# Fitting an antibody to an actinomycete NIPSNAP protein

This site on an actinomycete NIPSNAP protein posed a problem of mixed chemistry. Its helices and strands placed glutamates and arginines beside hydrophobic side chains, so a binder had to cover nonpolar surface without leaving buried charges unpaired. All structures and binding outcomes here were computed, and none came from an assay.

Target: MDIYELRTYTMASREDLDFYKDVIYPRHLTSFKEFDIHPHGFWTSPQDEEPRLYVLVSAPEGSDLAELGERYMNSPGFRSDVEGFDVSKIRRVDTLTLNPTASSPLQ

Starting antibody Fv: VH: EVQLVESGGGLVQPGGSLRLSCAASGFSINLQLIHWVRQAPGKGLEWVARINELFNIPRYADSVKGRFTISADTSKNTAYLQMNSLRAEDTAVYYCARDRDDDIGFISGIAYWGQGTLVTVSS VL: DIQMTQSPSSLSASVGDRVTITCRASQDLSLEDENKLAWYQQKPGKAPKLLIYWYDKLDSGVPSRFSGSGSGTDFTLTISSLQPEDFATYYCQQNYSYPATFGQGTKVEIK

Predicted structure:
Amino acid sequence: MDIYELRTYTMASREDLDFYKDVIYPRHLTSFKEFDIHPHGFWTSPQDEEPRLYVLVSAPEGSDLAELGERYMNSPGFRSDVEGFDVSKIRRVDTLTLNPTASSPLQ
Amino acid sequence: EVQLVESGGGLVQPGGSLRLSCAASGFSINLQLIHWVRQAPGKGLEWVARINELFNIPRYADSVKGRFTISADTSKNTAYLQMNSLRAEDTAVYYCARDRDDDIGFISGIAYWGQGTLVTVSS
Amino acid sequence: DIQMTQSPSSLSASVGDRVTITCRASQDLSLEDENKLAWYQQKPGKAPKLLIYWYDKLDSGVPSRFSGSGSGTDFTLTISSLQPEDFATYYCQQNYSYPATFGQGTKVEIK
């Protein structure tokens, strides 16, 4: 049973959200494969008052997603992935660890 | 413009506690890696701890793990180092420090340093 | 933990000399063809100053007489023509993993 994490990125503006979700975030996909991080979905919500990106990822059972994220962020690949992005445009990152239930299609 | 100002150092007996503060200005501490680095008198530099508010995962040197706790109060733009069960070998100048502007989530160099605050652990 | 060993512990040199300082890591510091090592300068009573990051990249405002080189476990800081303001203690630091350990330092003294 894999370990899941919902990450919510609150961006400084709608323009910053669009740049992040359309330009920067897709670059992470190749790197995620290299670090055994499995993306499941990336969403925005029309009900949000603040500009937010919702991301669901997983890693194999026994993994530490925080350690995997740190290893990725330490890599030249990460530096290349975020090139041209002003990180101060991320106001907050919220995370929630999730365990699949027996009936979940994601296990 | 970027400034880090340490405070809270002093004389303490072995087994005692101190809390160091690091007041930051010119940047938001929740976006940057904040480190504590210490230097015993006449000795070299020792990395002690790091906090990354974006990822909420503190890291510690083995010599202080379980005794020291790094934390931050974003409303005061201030980081802290709670030092418990102090030992003579913890005697040092303690620097608060910040990564390079380009760093996100992992160190590649410590570019900004405070003036340091002296902690003396002696009977 | 990764141990960092600098050599020499101290050296004496004259203004204009070429100075080299070495740093050896207990394990390979390479990540994707780059190396996770930094160099710092420290003068008495002052906080350290970053000189080099990612083993060979100069920090902003650092004079071009400073350069970093090496790979894997062996790294060198070079000062091509020593200036009066370069008399200081120099530290390497690995940035490959936490704890991000420093070398023991190399004191550069006026001859």

Numbering is sequential along each chain. Initially, heavy R50 and R59 formed salt bridges with target E70, while heavy L54, F55 and I104 covered hydrophobic surface. The light chain gathered around target N74, P76 and R79. Each step mutated the incumbent, the best design so far, and was judged against it.

## Step 1

The light chain took E to Q at position 32 (CDR-L1) and Y to T at position 98 (CDR-L3), and predicted binding improved. Light E32 had sat near the like charge of target E34. Neutral glutamine hydrogen-bonded to that residue and the target G77 backbone, plausibly turning repulsion into attraction. Light T98 gave up only a marginal contact with target E70. Neither mutation was tested alone, and both entered the incumbent.

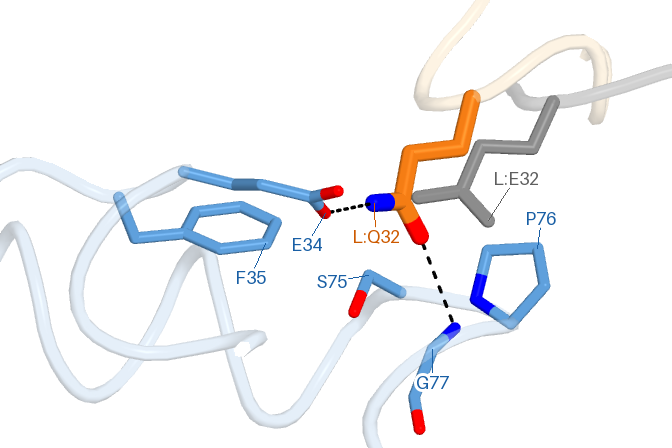
Light E to Q at position 32, old side chain gray and new orange, with target E34, F35 and S75–G77 in blue. These views use one predicted model apiece and draw its polar contacts as dashes; the text counts only contacts that most of the models share.

## Step 2

Together, L to F at heavy position 31 (CDR-H1) and K to R at light position 36 (CDR-L1) were expected to hurt. Phenylalanine rested on target S88, as leucine had. Arginine kept lysine's hydrogen bond to the target N74 backbone but lost the one to its side chain, suggesting that geometry mattered beyond charge. The incumbent stayed.

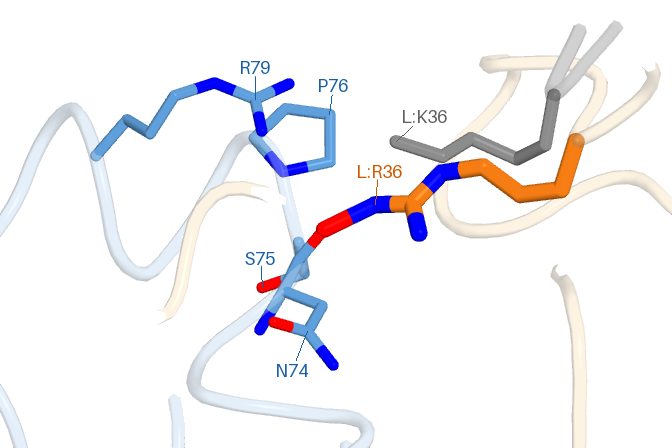
Light K to R at position 36, with target N74–P76 and R79.

## Step 3

The heavy chain received L to V at position 33 (CDR-H1) and, in CDR-H3, F to A at position 106 and I to S at position 107. Predicted binding was weaker, and none was kept. Heavy position 33 made no lasting contact either way. Alanine met target M73 and N74 instead of F78, R79 and V82. Serine replaced packing against target N74 with a backbone hydrogen bond, possibly a poor exchange.

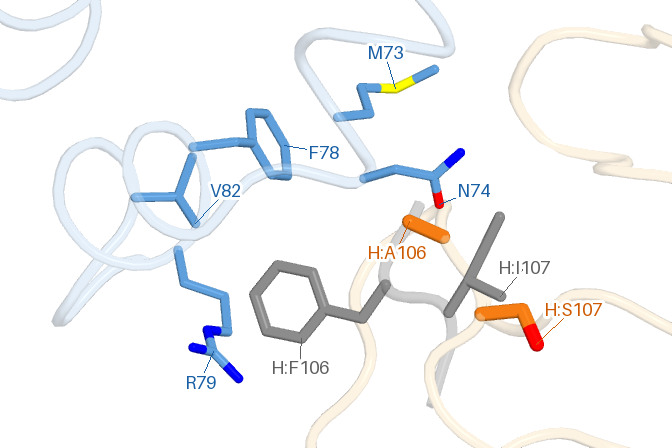
Heavy F to A at position 106 and I to S at 107, with target M73, N74, F78, R79 and V82.

## Step 4

With I to Y at heavy position 57 (CDR-H2) and L to Y at light position 31 (CDR-L1), predicted binding was greatly reduced. Heavy I57 had lain against target E70, and light L31 among target F35, R71, N74 and S75. Tyrosine may have been too bulky at either site, but the discarded variant could not be placed reliably.

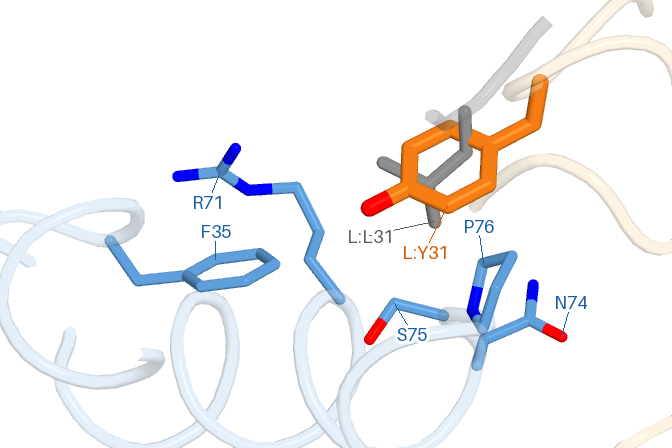
Light L to Y at position 31, with target F35, R71 and N74–P76.

## Step 5

In the light chain, L to Q at position 31 and K to G at position 36 were expected to reduce affinity sharply. No trustworthy complex emerged. Making the packed leucine polar while removing lysine's hydrogen bonds to target N74 probably undermined CDR-L1. Both mutations were dropped.

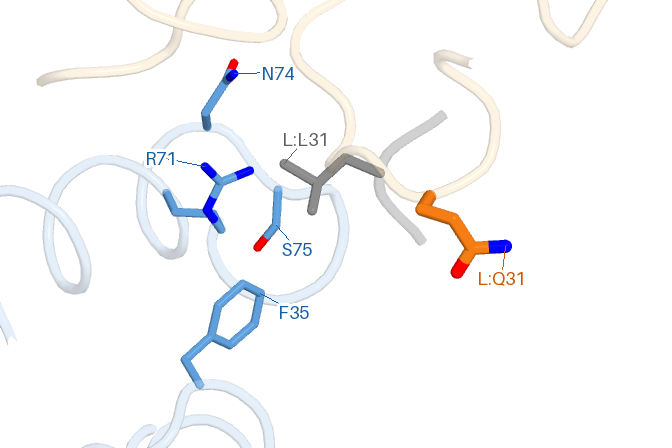
Light L to Q at position 31, overlaid on the incumbent's pose, with target F35, R71, N74 and S75.

## Step 6

This step combined I to R at heavy position 57, Q to M at light position 32 and Y to V at light position 96 (CDR-L3). Predicted binding was far weaker, and the incumbent stood. Methionine could not reproduce glutamine's hydrogen bonds, nor valine the tyrosine's bond to target R71. Either loss might have mattered, although the new arrangement was uncertain.

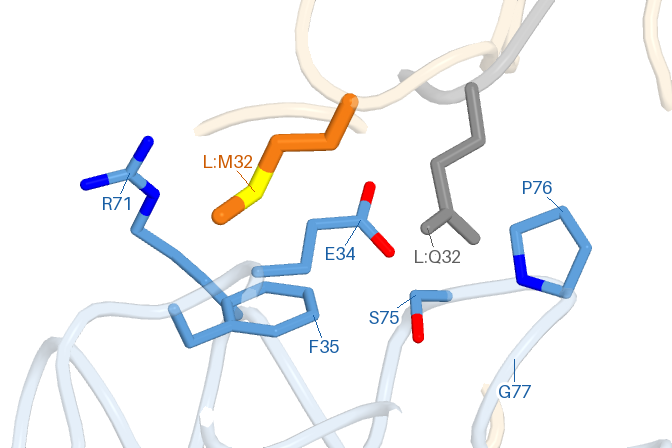
Light Q to M at position 32, with target E34, F35, R71 and S75–G77.

## Step 7

The light mutations L to A at position 31 and Q to N at position 32 were expected to hurt badly and were rejected. Both shortened a side chain, perhaps leaving target F35 and E34 out of reach, but there was no dependable model to confirm this.

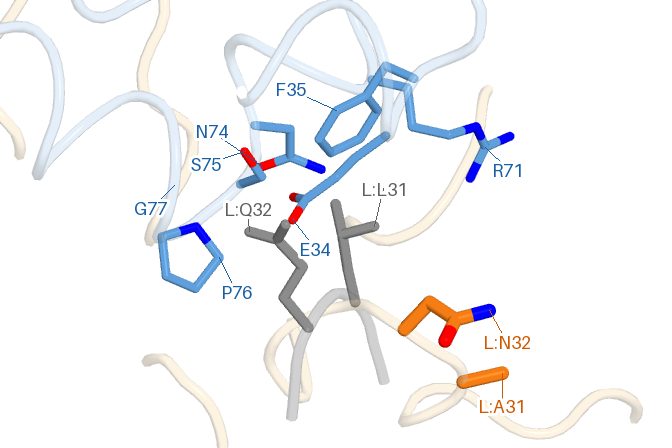
Light L to A at position 31 and Q to N at 32, overlaid on the incumbent's pose, with target E34, F35, R71 and N74–G77.

## Step 8

Heavy R to K at position 50 (CDR-H2), with D to Y at position 103 and G to P at position 105 (CDR-H3), left predicted binding essentially unchanged. Lysine lost the salt bridge to target E70, tyrosine only grazed target D86 and V87, and proline lost glycine's faint contacts. That bridge appeared dispensable in this combination. The incumbent remained.

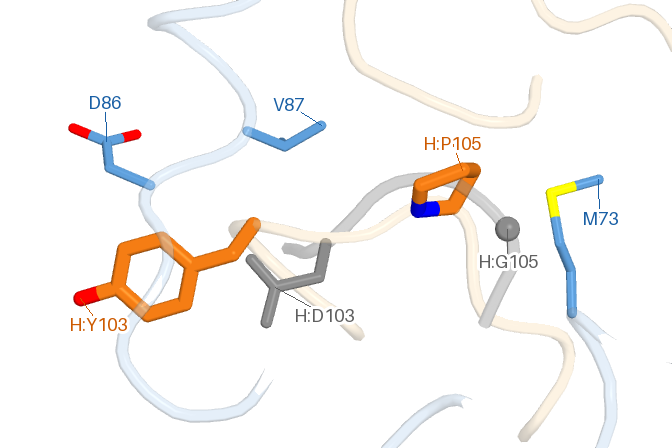
Heavy G to P at position 105 and D to Y at 103, with target M73, D86 and V87.

## Step 9

After F to S at heavy position 55 (CDR-H2) and E to N at light position 34 (CDR-L1), predicted binding was reduced. Serine abandoned the ring's packing against target M73 and V93. Asparagine lost the salt bridge to target R79, but heavy D101 and D103 took over that pairing, making the missing ring the likelier cause. Neither mutation was retained.

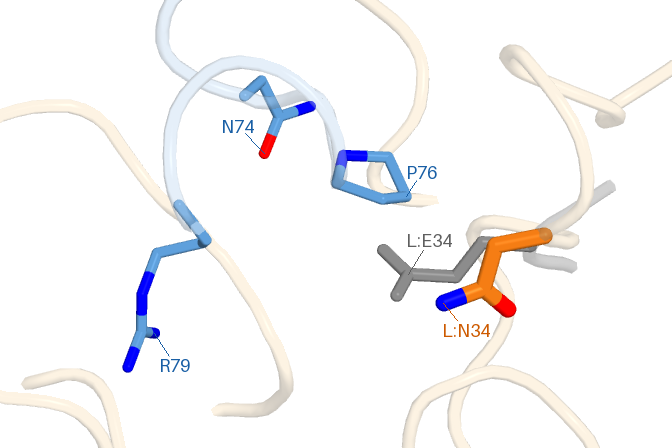
Light E to N at position 34, with target N74, P76 and R79.

## Step 10

Heavy L to S at position 54 (CDR-H2) and D to V at position 103 accompanied light E to D at position 34. Predicted binding was about the same, so the incumbent stayed. Serine lost leucine's packing against target I90, R92 and V93, while valine gained target F78 and R79, possibly compensating. Heavy D101 replaced light E34 as the salt-bridge partner of target R79.

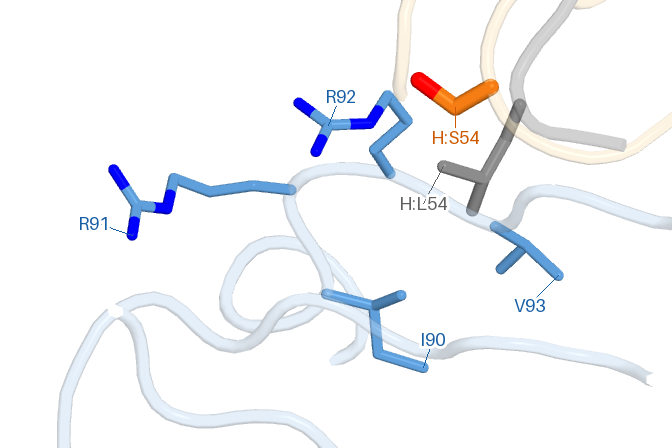
Heavy L to S at position 54, with target I90–V93.

## Step 11

Pairing L to I at heavy position 54 with Y to E at light position 96 was expected to reduce affinity greatly. The variant had no reliable binding geometry and was set aside. Since heavy position 54 had tolerated serine, suspicion fell on removing tyrosine from target R71, though isoleucine's branching could also have interfered.

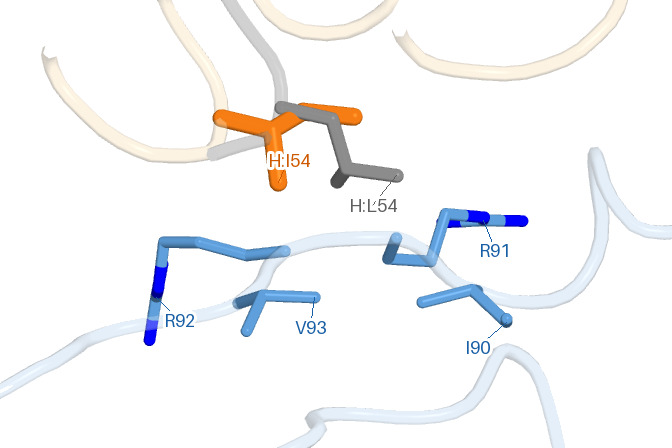
Heavy L to I at position 54, with target I90–V93.

## Step 12

Heavy D to W at position 103 and F to L at position 106, with light Y to K at position 96, were expected to make little difference. Tryptophan spread over target F78, V82, F85 and V87, and leucine lay against target N74 and R79. Lysine lost tyrosine's hold on target R71, a loss the new packing may have offset. None was carried forward.

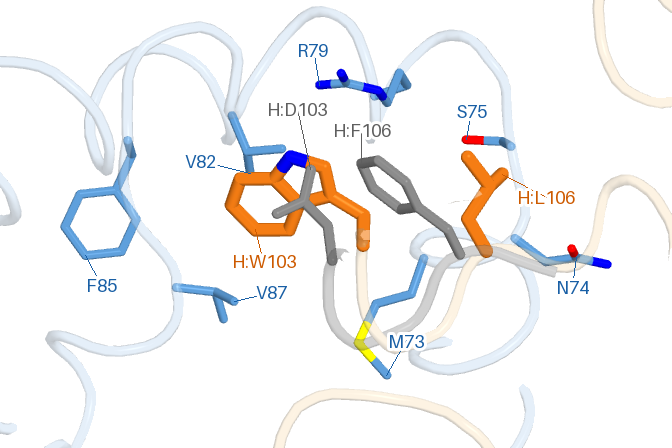
Heavy F to L at position 106 and D to W at 103, with target M73–S75, R79, V82, F85 and V87.

## Step 13

With heavy G to D at position 105 and I to S at position 107, predicted binding was much weaker. Aspartate brought a charge near hydrophobic target M73 and V87, probably at a desolvation cost. As in step 3, serine traded packing against target N74 for a backbone hydrogen bond, and light E34 lost its bridge to target R79. The incumbent held.

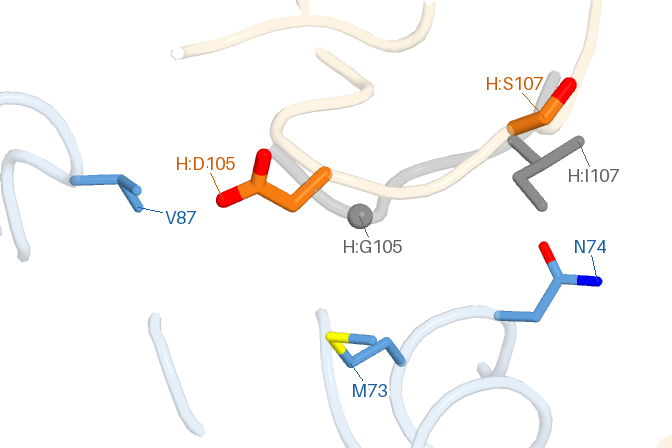
Heavy G to D at position 105 and I to S at 107, with target M73, N74 and V87.

## Step 14

Heavy L to H at position 31 and P to I at position 58 (CDR-H2), with light A to F at position 100 (CDR-L3), were expected to enhance affinity. Histidine kept the contact with target S88, added target V87 and hydrogen-bonded to the target I90 backbone. This offered the simplest explanation, although the other mutations, which made no lasting target contact, could have shaped their loops. All joined the incumbent.

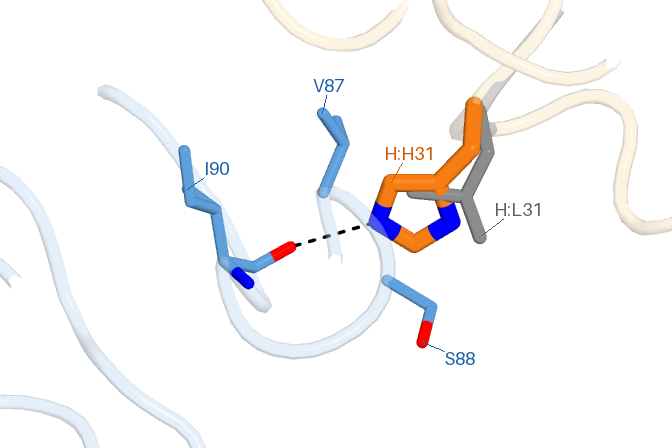
Heavy L to H at position 31, with target V87, S88 and I90.

## Step 15

The heavy chain took Q to H at position 32 and I to V at position 34 (CDR-H1), plus D to N at position 103. Predicted binding was effectively unchanged. The CDR-H1 pair stayed out of steady contact, and asparagine's closer packing against target V87 brought no evident benefit. The incumbent was retained.

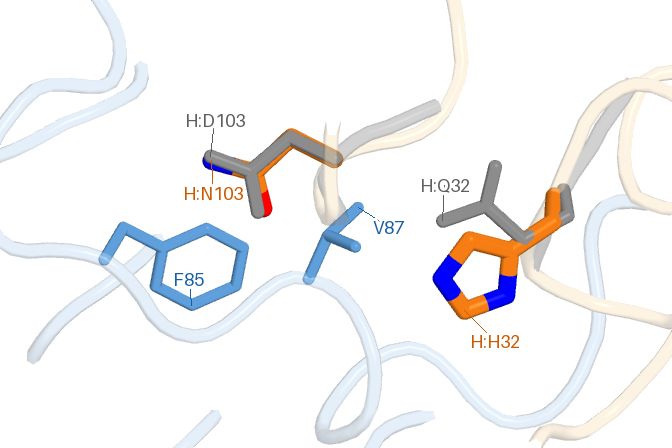
Heavy D to N at position 103 and Q to H at 32, with target F85 and V87.

## Step 16

Heavy N to L at position 30 (CDR-H1), D to N at position 103 and F to G at position 106 gave stronger predicted binding and were kept. Leucine lost a hydrogen bond to the target R91 backbone, asparagine made no stable contact, and glycine relinquished target F78, R79 and V82. Heavy I104 settled against target F78, perhaps because the loop relaxed, but the contacts did not readily explain the gain.

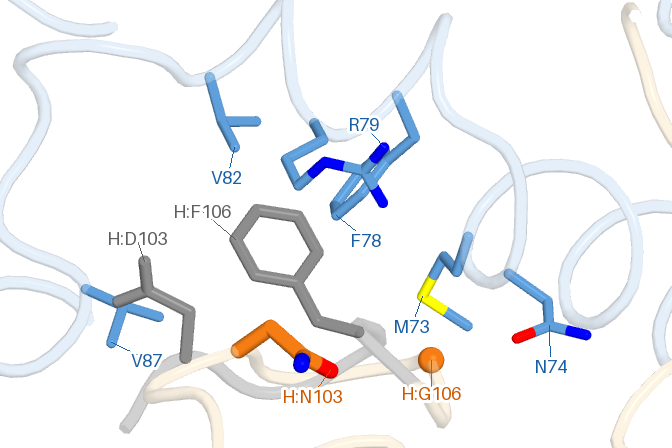
Heavy F to G at position 106 and D to N at 103, with target M73, N74, F78, R79, V82 and V87.

## The final design and what the target wanted

The best design combined steps 1, 14 and 16, and its predicted binding was far stronger than at the start, with a confidently modelled interface.

Final antibody Fv: VH: EVQLVESGGGLVQPGGSLRLSCAASGFSILHQLIHWVRQAPGKGLEWVARINELFNIIRYADSVKGRFTISADTSKNTAYLQMNSLRAEDTAVYYCARDRDDNIGGISGIAYWGQGTLVTVSS VL: DIQMTQSPSSLSASVGDRVTITCRASQDLSLQDENKLAWYQQKPGKAPKLLIYWYDKLDSGVPSRFSGSGSGTDFTLTISSLQPEDFATYYCQQNYSTPFTFGQGTKVEIK

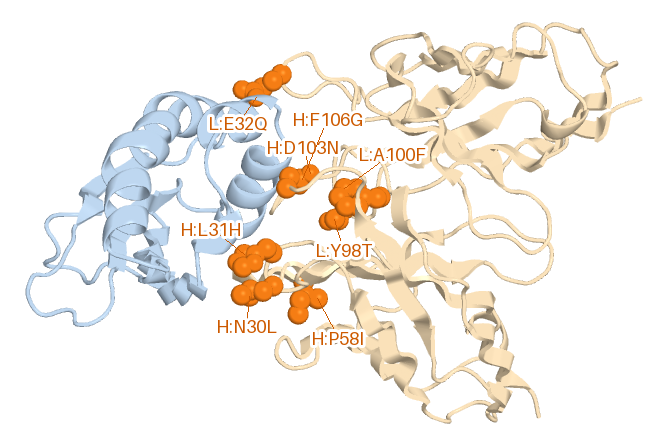
The final complex, target pale blue and binder pale orange, with side chains that differ from the start as orange spheres.

Because mutations came in groups, preferences at single positions remained inferences. In the light chain, the predictions favored leucine at 31 against target F35, neutral hydrogen-bonding glutamine at 32 beside target E34, and lysine at 36 on target N74. Light Y96 engaged target R71 and light E34 paired with target R79, though each was replaceable in one combination.

In the heavy chain, they favored a hydrogen-bonding histidine at 31 near the target V87 and I90 backbones, an aromatic ring at 55 over target M73 and V93, and isoleucines at 57 and 107. Heavy L54 and I104 supplied further hydrophobic packing, and heavy R50 and R59 balanced target E70. Heavy position 103 was permissive, and 106 needed no large side chain.

The predictions argued against acids at light 32 or heavy 105, serine at heavy 55 or 107, and resizing the side chains at light 31, 32 and 36.